User: What is the target, and where does the antibody meet it?

Expert: It is a DUF4873 domain-containing protein from Nocardia, possibly just one domain of it. The site centres on an aromatic loop, with strands and a helix nearby. All structures and outcomes here are model predictions, not experimental results.

User: Here are the sequences.

Target: MTDYDYVGPATVTVGGRDIAVELVLRGHFQGIDGIYRWYGRIRPNPELATAVGDRAEGTVETSFGTAAAVFGDLDFWDRYRVSGRSTPPFFVPKCLADLDDPATTG

Starting antibody Fv: VH: EVQLVQSGAEVKKPGESLKISCRGSGYIFTFYHIGWVRQMPGKGLEWMGIINPRSSKTRYSPSFQGQVTISADKSINTAYLQWSSLKASDTAMYYCARLELTGYELYVYDDYWGQGTLVTVSS VL: DIQMTQSPSSLSASVGDRVTITCRASQSIGESLNWYQQKPGKTPKLLIYAASSLQSGVPSRFSGSGSGTDFTLTISSLQPEDFATYYCQQSIIDTPWSFGQGTKVEIK

This is the structural model for those sequences.
């Protein structure tokens, strides 16, 4: 089982084109440089393949927000890697209150 | 209509080379992976390996790594399975199959199969 | 490598019977489990993918269930055309795939 921070639909914007995709994202705080880094894989999408080619920059939008992203590095299953830094397009707990009391989170 | 059409039956001697083919039609060939499956006489199905026809990258079952070569020519929508030196134990039916992908967990399955190529290797 | 063990190896049943075939994985595979039917002398045909999803064109008497290590293919009312060998297959991405050894279903 793989723990993702986001699983679901997104809109990718590349070269002025808005493309609906399905993706999984995760992130971590990198202690050495203090930067939150996030990345994931976009399920195979022929329209996206036409727009991205080998590598492209653009944005990823989910219901949680929009973030700048880099797309590339197709894997064996033709899933693009997507990555970005700082504010991700998904919810990240920012304090212990977000993770407090199981009754308020459950 | 999605079809995978394989080359005809082969009768060979030990030590000979062989290349059998699997031609896809009715879909965009480079959008789907192709897998190869062996069935020895009277036995079950054995996964041999898969190819991404767009990138030509392959993955092999450990049992078949170094024993066969999987390749594709996307310009003619064809995948291949090849032996450099056949053995009598290579006598089997060989199927190709198209791989479909679905779900967020990326479930993979063989949705269309070729008719099979019977390879007989005997003195 | 992940081994897939089917049970039983063979069975005989009458038309109309409920038939159950099981498949066990040597380690958890989530729902990455497919079922195939192969009639004598014919090419294999996909029945079920992702443990429980019925392939288009497959009769509704076929159903699949399970997750993790234990999976079941059920034929709710066996028909004469269901005489075949049935195979499970695990297809976890980025691991070697494997089939079960097969279950032969004979009609009495």
């Amino acid at each position: 089982m793989t723990d993702y921070d986001y699983v679901g639909p997104a809109t990718v914007t590349v070269g002025g084109r808005d493309i609906a995709v399905e993706l999984v994202l995760r992130g971590h705080f990198q202690g050495i440089d203090g930067i939150y880094r996030w990345y994931g894989r976009i399920r195979p999408n022929p329209e996206l393949a036409t727009a991205v080619g080998d590598r492209a920059e653009g944005t990823v939008e989910t219901s949680f927000g929009t973030a700048a992203a880099v797309f590339g590095d197709l894997d064996f299953w033709d899933r693009y890697r997507v990555s970005g830094r700082s504010t991700p397009p998904f919810f990240v707990p920012k304090c212990l209150a977000d993770l407090d009391d199981p009754a308020t989170t459950g | 209509e999605v079809q995978l059409v394989q080359s005809g039956a082969e009768v060979k001697k030990p030590g000979e080379s062989l290349k059998i083919s699997c031609r896809g039609s009715g879909y965009i060939f480079t959008f789907y992976h192709i897998g190869w499956v062996r069935q020895m006489p009277g036995k079950g199905l054995e996964w041999m390996g898969i190819i991404n026809p767009r990138s030509s990258k392959t993955r092999y079952s450990p049992s078949f790594q170094g024993q066969v070569t999987i390749s594709a020519d996307k310009s003619i929508n064809t995948a291949y399975l090849q032996w450099s030196s056949l053995k009598a134990s290579d006598t089997a039916m060989y199927y190709c199959a198209r791989l479909e992908l679905t779900g967020y967990e990326l479930y993979v399955y063989d949705d269309y199969w070729g008719q099979g190529t019977l390879v007989t290797v005997s003195s | 490598d992940i081994q897939m063990t089917q049970s039983p190896s063979s069975l005989s049943a009458s038309v109309g019977d409920r038939v159950t075939i099981t498949c066990r994985a040597s380690q958890s595979i989530g729902e990455s489990l497919n079922w195939y039917q192969q009639k004598p002398g014919k090419t294999p045909k996909l029945l079920i993918y992702a443990a429980s999803s019925l392939q288009s064109g497959v009769p509704s008497r076929f159903s699949g269930s399970g997750s993790g290590t234990d999976f079941t293919l059920t034929i709710s009312s066996l028909q004469p055309e269901d005489f075949a060998t049935y195979y499970c297959q695990q297809s976890i991405i980025d691991t070697p795939w494997s089939f079960g050894q097969g279950t032969k279903v004979e009609i009495k």

How do we refer to residues?

Expert: Numbering runs sequentially along each chain, without an antibody scheme. Binder residues are marked heavy-chain or light-chain; the rest, such as the loop's Phe76, Trp77 and Asp78, are the target's. Each trial modifies the template, the best design so far, and is compared with it.

User: What does heavy-chain Leu99→Asp + Gly103→Thr do?

Expert: The leucine grazes Trp77, and the glycine Arg43. The variant is expected to be a much weaker binder, so the template stays. No reliable pose emerges; a charge near the tryptophan or a stiffened CDR-H3 could be responsible.

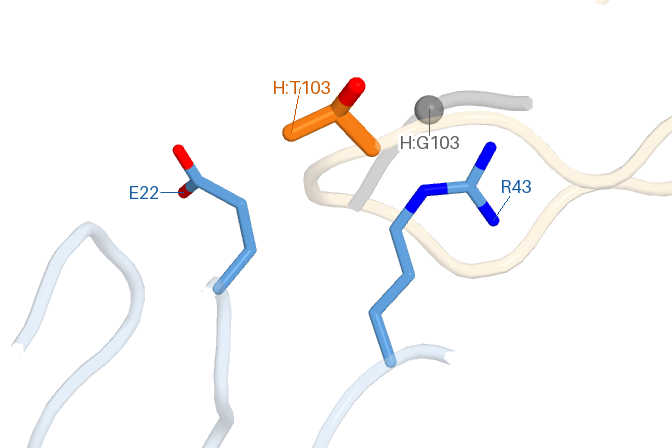
Heavy-chain Gly103→Thr near Glu22 and Arg43, with old side chains gray, new ones orange and target residues blue. Dashes in these pictures mark polar contacts in a single prediction; the text goes by what most predictions agree on, which may be fewer bonds.

User: And heavy-chain Phe31→Tyr + Glu105→Ile?

Expert: The phenylalanine rests on Pro46, while the glutamate has no lasting contact. This pair is expected to help and becomes the template. Tyrosine keeps Pro46 and isoleucine reaches Tyr4, plausibly adding hydrophobic packing, though neither substitution is tested alone.

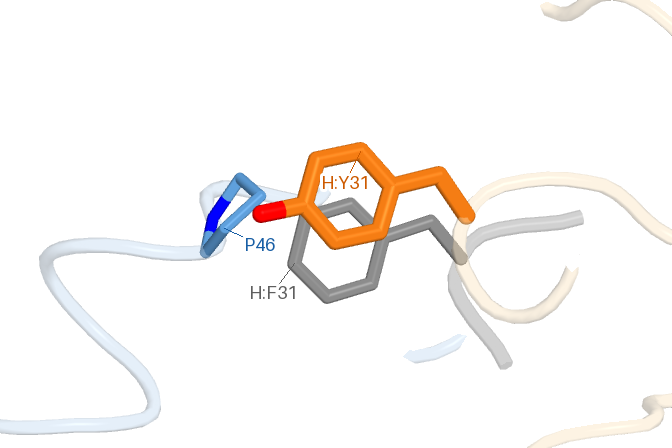
Heavy-chain Phe31→Tyr beside Pro46.

User: What about heavy-chain Tyr31→Asp + Arg54→Pro?

Expert: The tyrosine lies against Pro46, and the arginine forms a salt bridge with Asp78. The changes are expected to hurt and are dropped. Both contacts vanish, as does heavy-chain Asn52's hydrogen bond to the Phe76 backbone, probably outweighing heavy-chain Tyr104's new contact with Pro9.

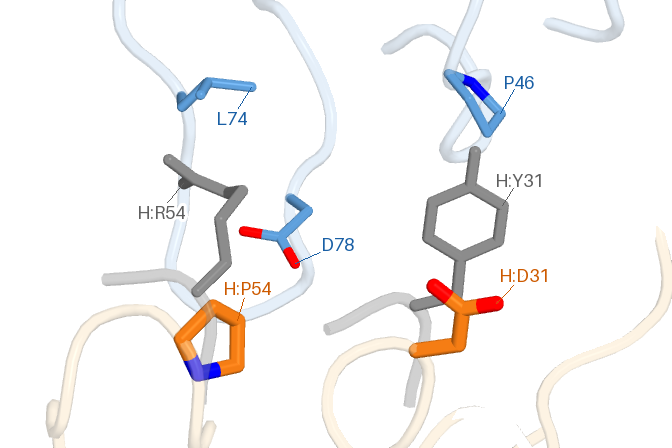
Heavy-chain Tyr31→Asp + Arg54→Pro with Pro46, Leu74 and Asp78.

User: How does heavy-chain Thr102→Ala + light-chain Ile93→Leu fare?

Expert: The threonine brushes Arg43; the isoleucine sits against Trp77. The result is expected to be a stronger binder and is carried forward. Both contacts persist, and heavy-chain Gly103 gains a backbone hydrogen bond to Arg43, suggesting a better-seated loop.

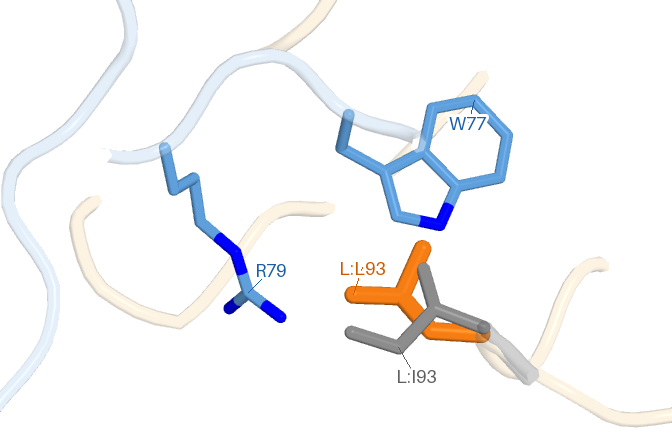
Light-chain Ile93→Leu near Trp77 and Arg79.

User: Suppose we make heavy-chain His33→Leu + Tyr104→Leu.

Expert: The histidine touches Phe76 and Trp77 and hydrogen-bonds to the Phe76 backbone. The tyrosine covers Val7, Gly8 and Glu22. This is expected to hurt, leaving the template unchanged. The leucines lose that hydrogen bond and the Gly8 contact, apparently costing more than is gained from heavy-chain Arg54 packing against Asp78 and light-chain Asp94 bonding to Trp77.

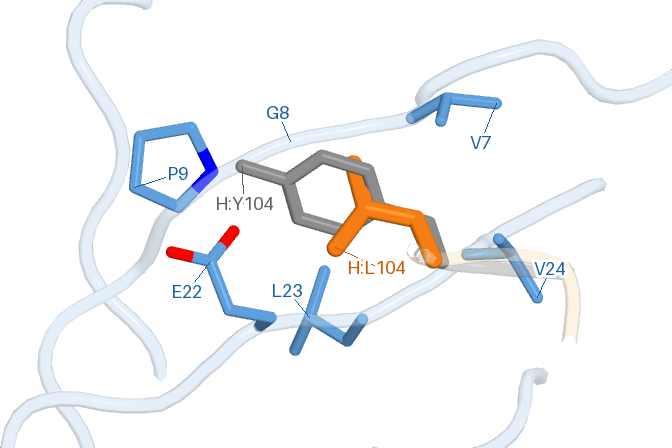
Heavy-chain Tyr104→Leu over Val7, Gly8, Pro9, Glu22, Leu23 and Val24.

User: And heavy-chain His33→Tyr + Ala102→Trp?

Expert: The histidine holds Phe76 and Trp77, and the alanine skims Arg43. The pair is expected to hurt badly and is discarded. Tyrosine bonds to the backbone of Trp77 instead of Phe76, and tryptophan still only skims Arg43. Heavy-chain Tyr31 leaves Pro46 and heavy-chain Leu101 loses its backbone bond to Arg43, so the bulkier rings may displace the loops.

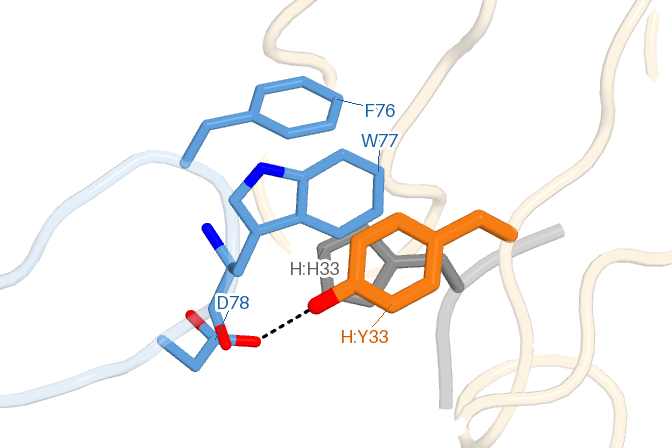
Heavy-chain His33→Tyr beside Phe76, Trp77 and Asp78.

User: What happens with heavy-chain Tyr31→His + light-chain Leu93→Ile?

Expert: The old residues meet Pro46 and Trp77, respectively. Binding is expected to be about the same, so the template stands. Both contacts survive, suggesting that similar shapes suffice here.

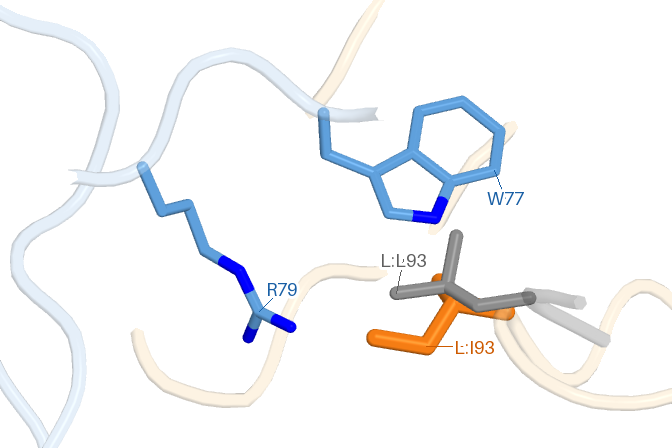
Light-chain Leu93→Ile near Trp77 and Arg79.

User: And with heavy-chain Tyr31→Glu + Tyr104→Phe?

Expert: One tyrosine contacts Pro46, the other Val7, Gly8 and Glu22. The pair is expected to make little difference and is not kept. Glutamate only grazes Pro46, while phenylalanine holds its patch and adds Pro9. The hydroxyl at heavy-chain 104 seems dispensable.

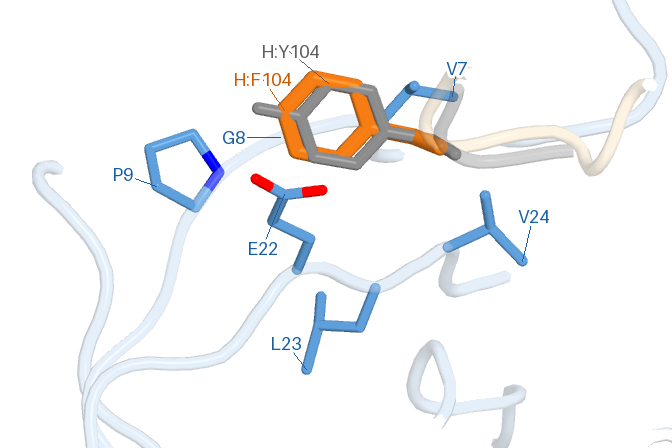
Heavy-chain Tyr104→Phe over Val7, Gly8, Pro9, Glu22, Leu23 and Val24.

User: How about heavy-chain Arg54→Tyr + Tyr104→Glu?

Expert: The arginine pairs with Asp78, and the tyrosine lies across the strands. The variant is expected to be a far weaker binder and is set aside. Its placement is uncertain, but removing a positive partner for Asp78 and putting an acid near Glu22 could both be costly.

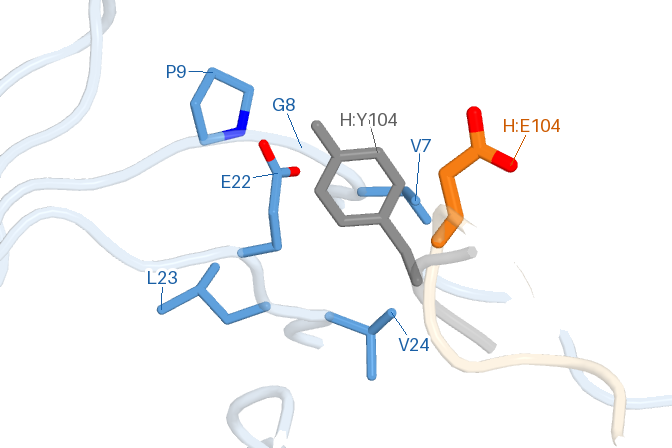
Heavy-chain Tyr104→Glu with Val7, Gly8, Pro9, Glu22, Leu23 and Val24.

User: What follows from heavy-chain Arg54→Ile + Leu101→Ile?

Expert: The arginine bridges to Asp78; the leucine contacts Pro44 and Trp77, and its backbone bonds to Arg43. These substitutions are expected to hurt, so the template remains. Only the backbone bond and a faint touch on Asp78 survive. Lost charge pairing and lost packing may both contribute.

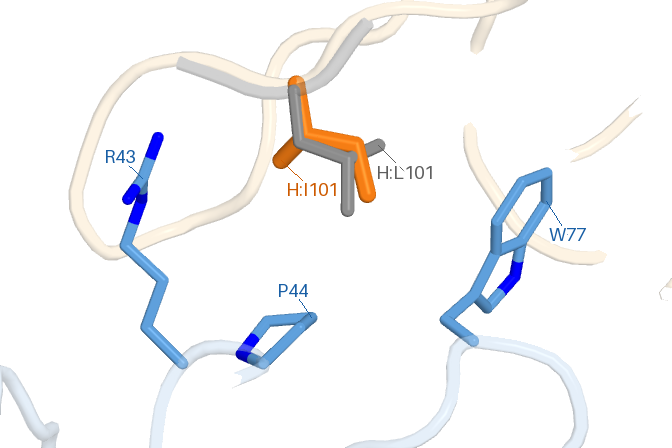
Heavy-chain Leu101→Ile near Arg43, Pro44 and Trp77.

User: Consider heavy-chain Tyr31→Asn + Tyr104→His.

Expert: The tyrosines again start on Pro46 and the strands. This design is expected to be a weaker binder and is dropped. Asparagine hardly reaches Pro46, yet histidine keeps the strand contacts and adds a hydrogen bond to Glu22. The contacts alone don't explain the decline.

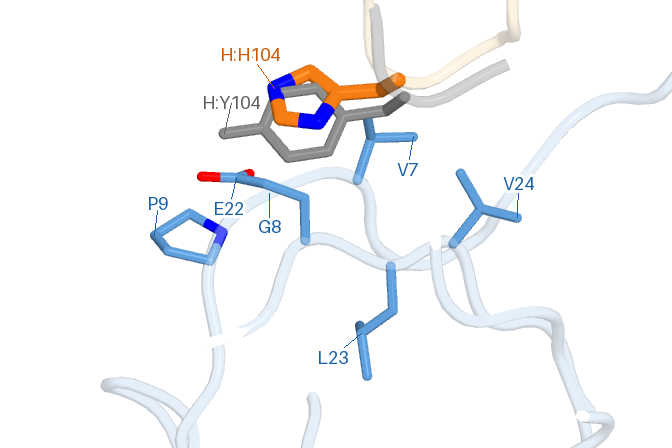
Heavy-chain Tyr104→His over Val7, Gly8, Pro9, Glu22, Leu23 and Val24.

User: And heavy-chain Gly103→Ala + Tyr104→Phe?

Expert: The glycine's backbone bonds to Arg43, next to the tyrosine on the strands. The combination is expected to hurt greatly and is not adopted. Phenylalanine keeps its contacts, but alanine loses Arg43. Heavy-chain Ile105 now meets Val24, Arg41 and Arg43, while heavy-chain Leu106 leaves Arg79. Since phenylalanine is tolerated in another pairing, a loop reshaped by alanine is the likelier cause.

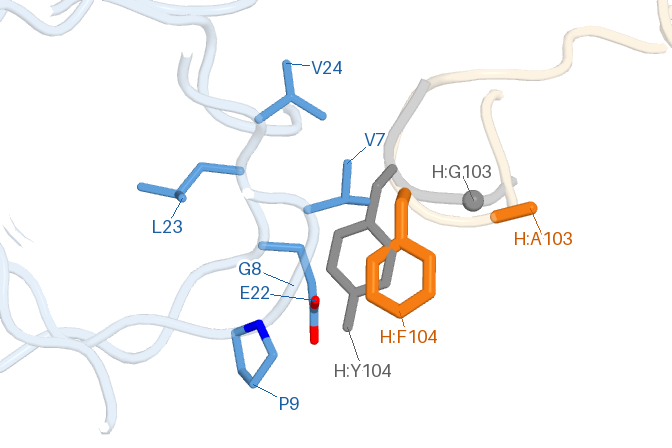
Heavy-chain Gly103→Ala + Tyr104→Phe with Val7, Gly8, Pro9, Glu22, Leu23 and Val24.

User: What of heavy-chain Leu99→Gly + Leu101→Trp?

Expert: The first leucine grazes Trp77; the second touches Arg43, Pro44 and Trp77. The variant is expected to be a weaker binder, and the template holds. Glycine makes no stable contact, and tryptophan trades the Arg43 bond for packing against Arg79. CDR-H3 seems to shift: heavy-chain Ile105 gains Val24, Arg41 and Arg43, but heavy-chain Leu106 and Val108 release Arg79 and Trp77, respectively.

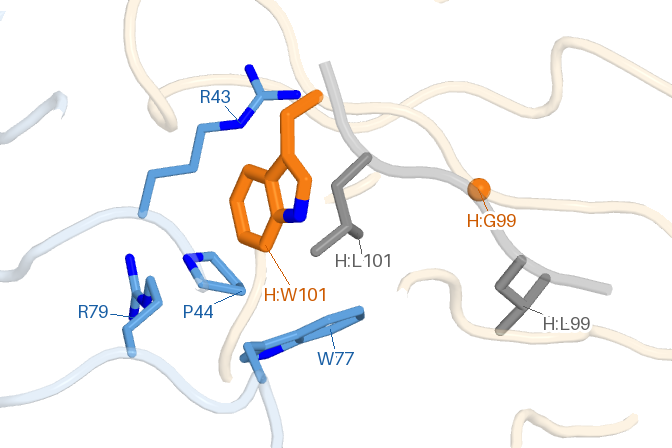
Heavy-chain Leu99→Gly + Leu101→Trp near Arg43, Pro44, Trp77 and Arg79.

User: How does heavy-chain His33→Arg + light-chain Trp97→Tyr do?

Expert: Both old residues touch Trp77, and the histidine also holds Phe76. The pair is expected neither to help nor to hurt, so it is not kept. Those contacts remain, including the Phe76 backbone bond. Arginine adds a salt bridge to Asp78, and heavy-chain Leu99 and light-chain Asp94 engage Trp77, without evident benefit.

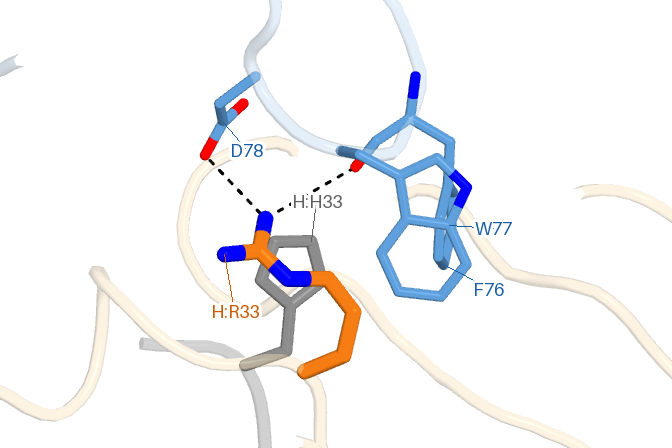
Heavy-chain His33→Arg beside Phe76, Trp77 and Asp78.

User: And heavy-chain Arg54→Gln + Leu106→Asp?

Expert: The arginine pairs with Asp78, while the leucine nestles against Arg43, Trp77 and Arg79. This is expected to be a much weaker binder and is discarded. Glutamine loses Asp78, aspartate turns to hydrogen-bond with Tyr4, and heavy-chain Gly103 releases Arg43. New contacts, including a salt bridge from heavy-chain Glu100 to Arg43, apparently cannot compensate.

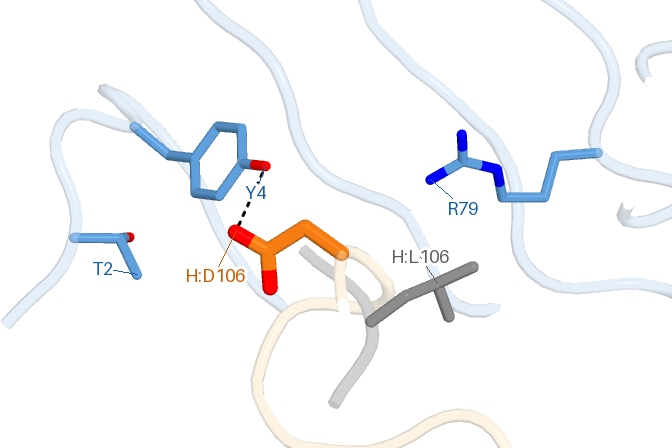
Heavy-chain Leu106→Asp near Thr2, Tyr4 and Arg79, with the old binder overlaid on the new pose.

User: What about heavy-chain Val108→Pro + light-chain Ile92→Thr?

Expert: The valine leans on Trp77, and the isoleucine has no persistent contact. The pair is expected to help and becomes the template. Neither new residue holds the target, but heavy-chain Leu99 settles onto Trp77, light-chain Leu93 bonds to it through its backbone, and heavy-chain Arg54 packs against Asp78. The effect is probably indirect, through loop shape.

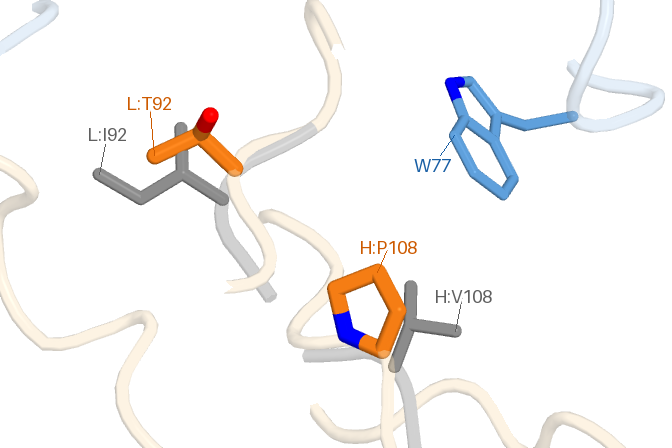
Heavy-chain Val108→Pro + light-chain Ile92→Thr near Trp77.

User: And heavy-chain Tyr31→Asp + Gly103→Gln?

Expert: The tyrosine rests on Pro46, and the glycine bonds to Arg43. The changes are expected to hurt and are dropped. Glutamine keeps the backbone bond, and heavy-chain Asn52 gains packing on Phe76. However, aspartate only brushes Pro46, and heavy-chain Arg54 fits Asp78 less closely. Either substitution could be responsible.

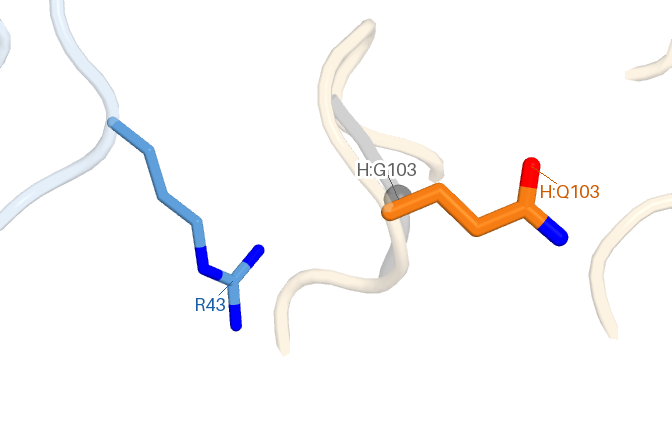
Heavy-chain Gly103→Gln beside Arg43.

User: Which design is best overall?

Expert: It carries heavy-chain Phe31→Tyr + Thr102→Ala + Glu105→Ile + Val108→Pro and light-chain Ile92→Thr + Ile93→Leu. It is expected to be a much stronger binder than the start, with a confidently modelled interface.

Final design: VH: EVQLVQSGAEVKKPGESLKISCRGSGYIFTYYHIGWVRQMPGKGLEWMGIINPRSSKTRYSPSFQGQVTISADKSINTAYLQWSSLKASDTAMYYCARLELAGYILYPYDDYWGQGTLVTVSS VL: DIQMTQSPSSLSASVGDRVTITCRASQSIGESLNWYQQKPGKTPKLLIYAASSLQSGVPSRFSGSGSGTDFTLTISSLQPEDFATYYCQQSTLDTPWSFGQGTKVEIK

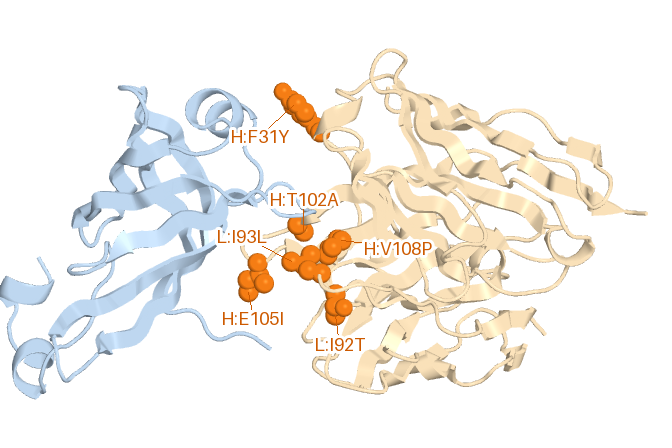
The final complex, with the target pale blue, the binder pale orange and side chains that differ from the start as orange spheres.

User: What does this target want from a binder?

Expert: The predictions favor enclosing Phe76 and Trp77 with nonpolar and aromatic surfaces, including heavy-chain Ile50 and Leu99 and light-chain Leu93 and Trp97. They favor histidine or arginine at heavy-chain 33 to hydrogen-bond with the Phe76 backbone, and heavy-chain Arg54 opposite Asp78.

In CDR-H3, they favor heavy-chain Leu101 and Gly103 for backbone bonds to Arg43, tyrosine or phenylalanine at heavy-chain 104 over the strands, and hydrophobic heavy-chain Ile105 and Leu106 against Tyr4 and Arg79, respectively. Heavy-chain 31 is more forgiving, though a ring covers Pro46 best.

They disfavor losing the Asp78 salt bridge, replacing heavy-chain Gly103, and putting acids at heavy-chain 99, 104 or 106. Because the substitutions come in pairs, these single-position preferences remain inferences.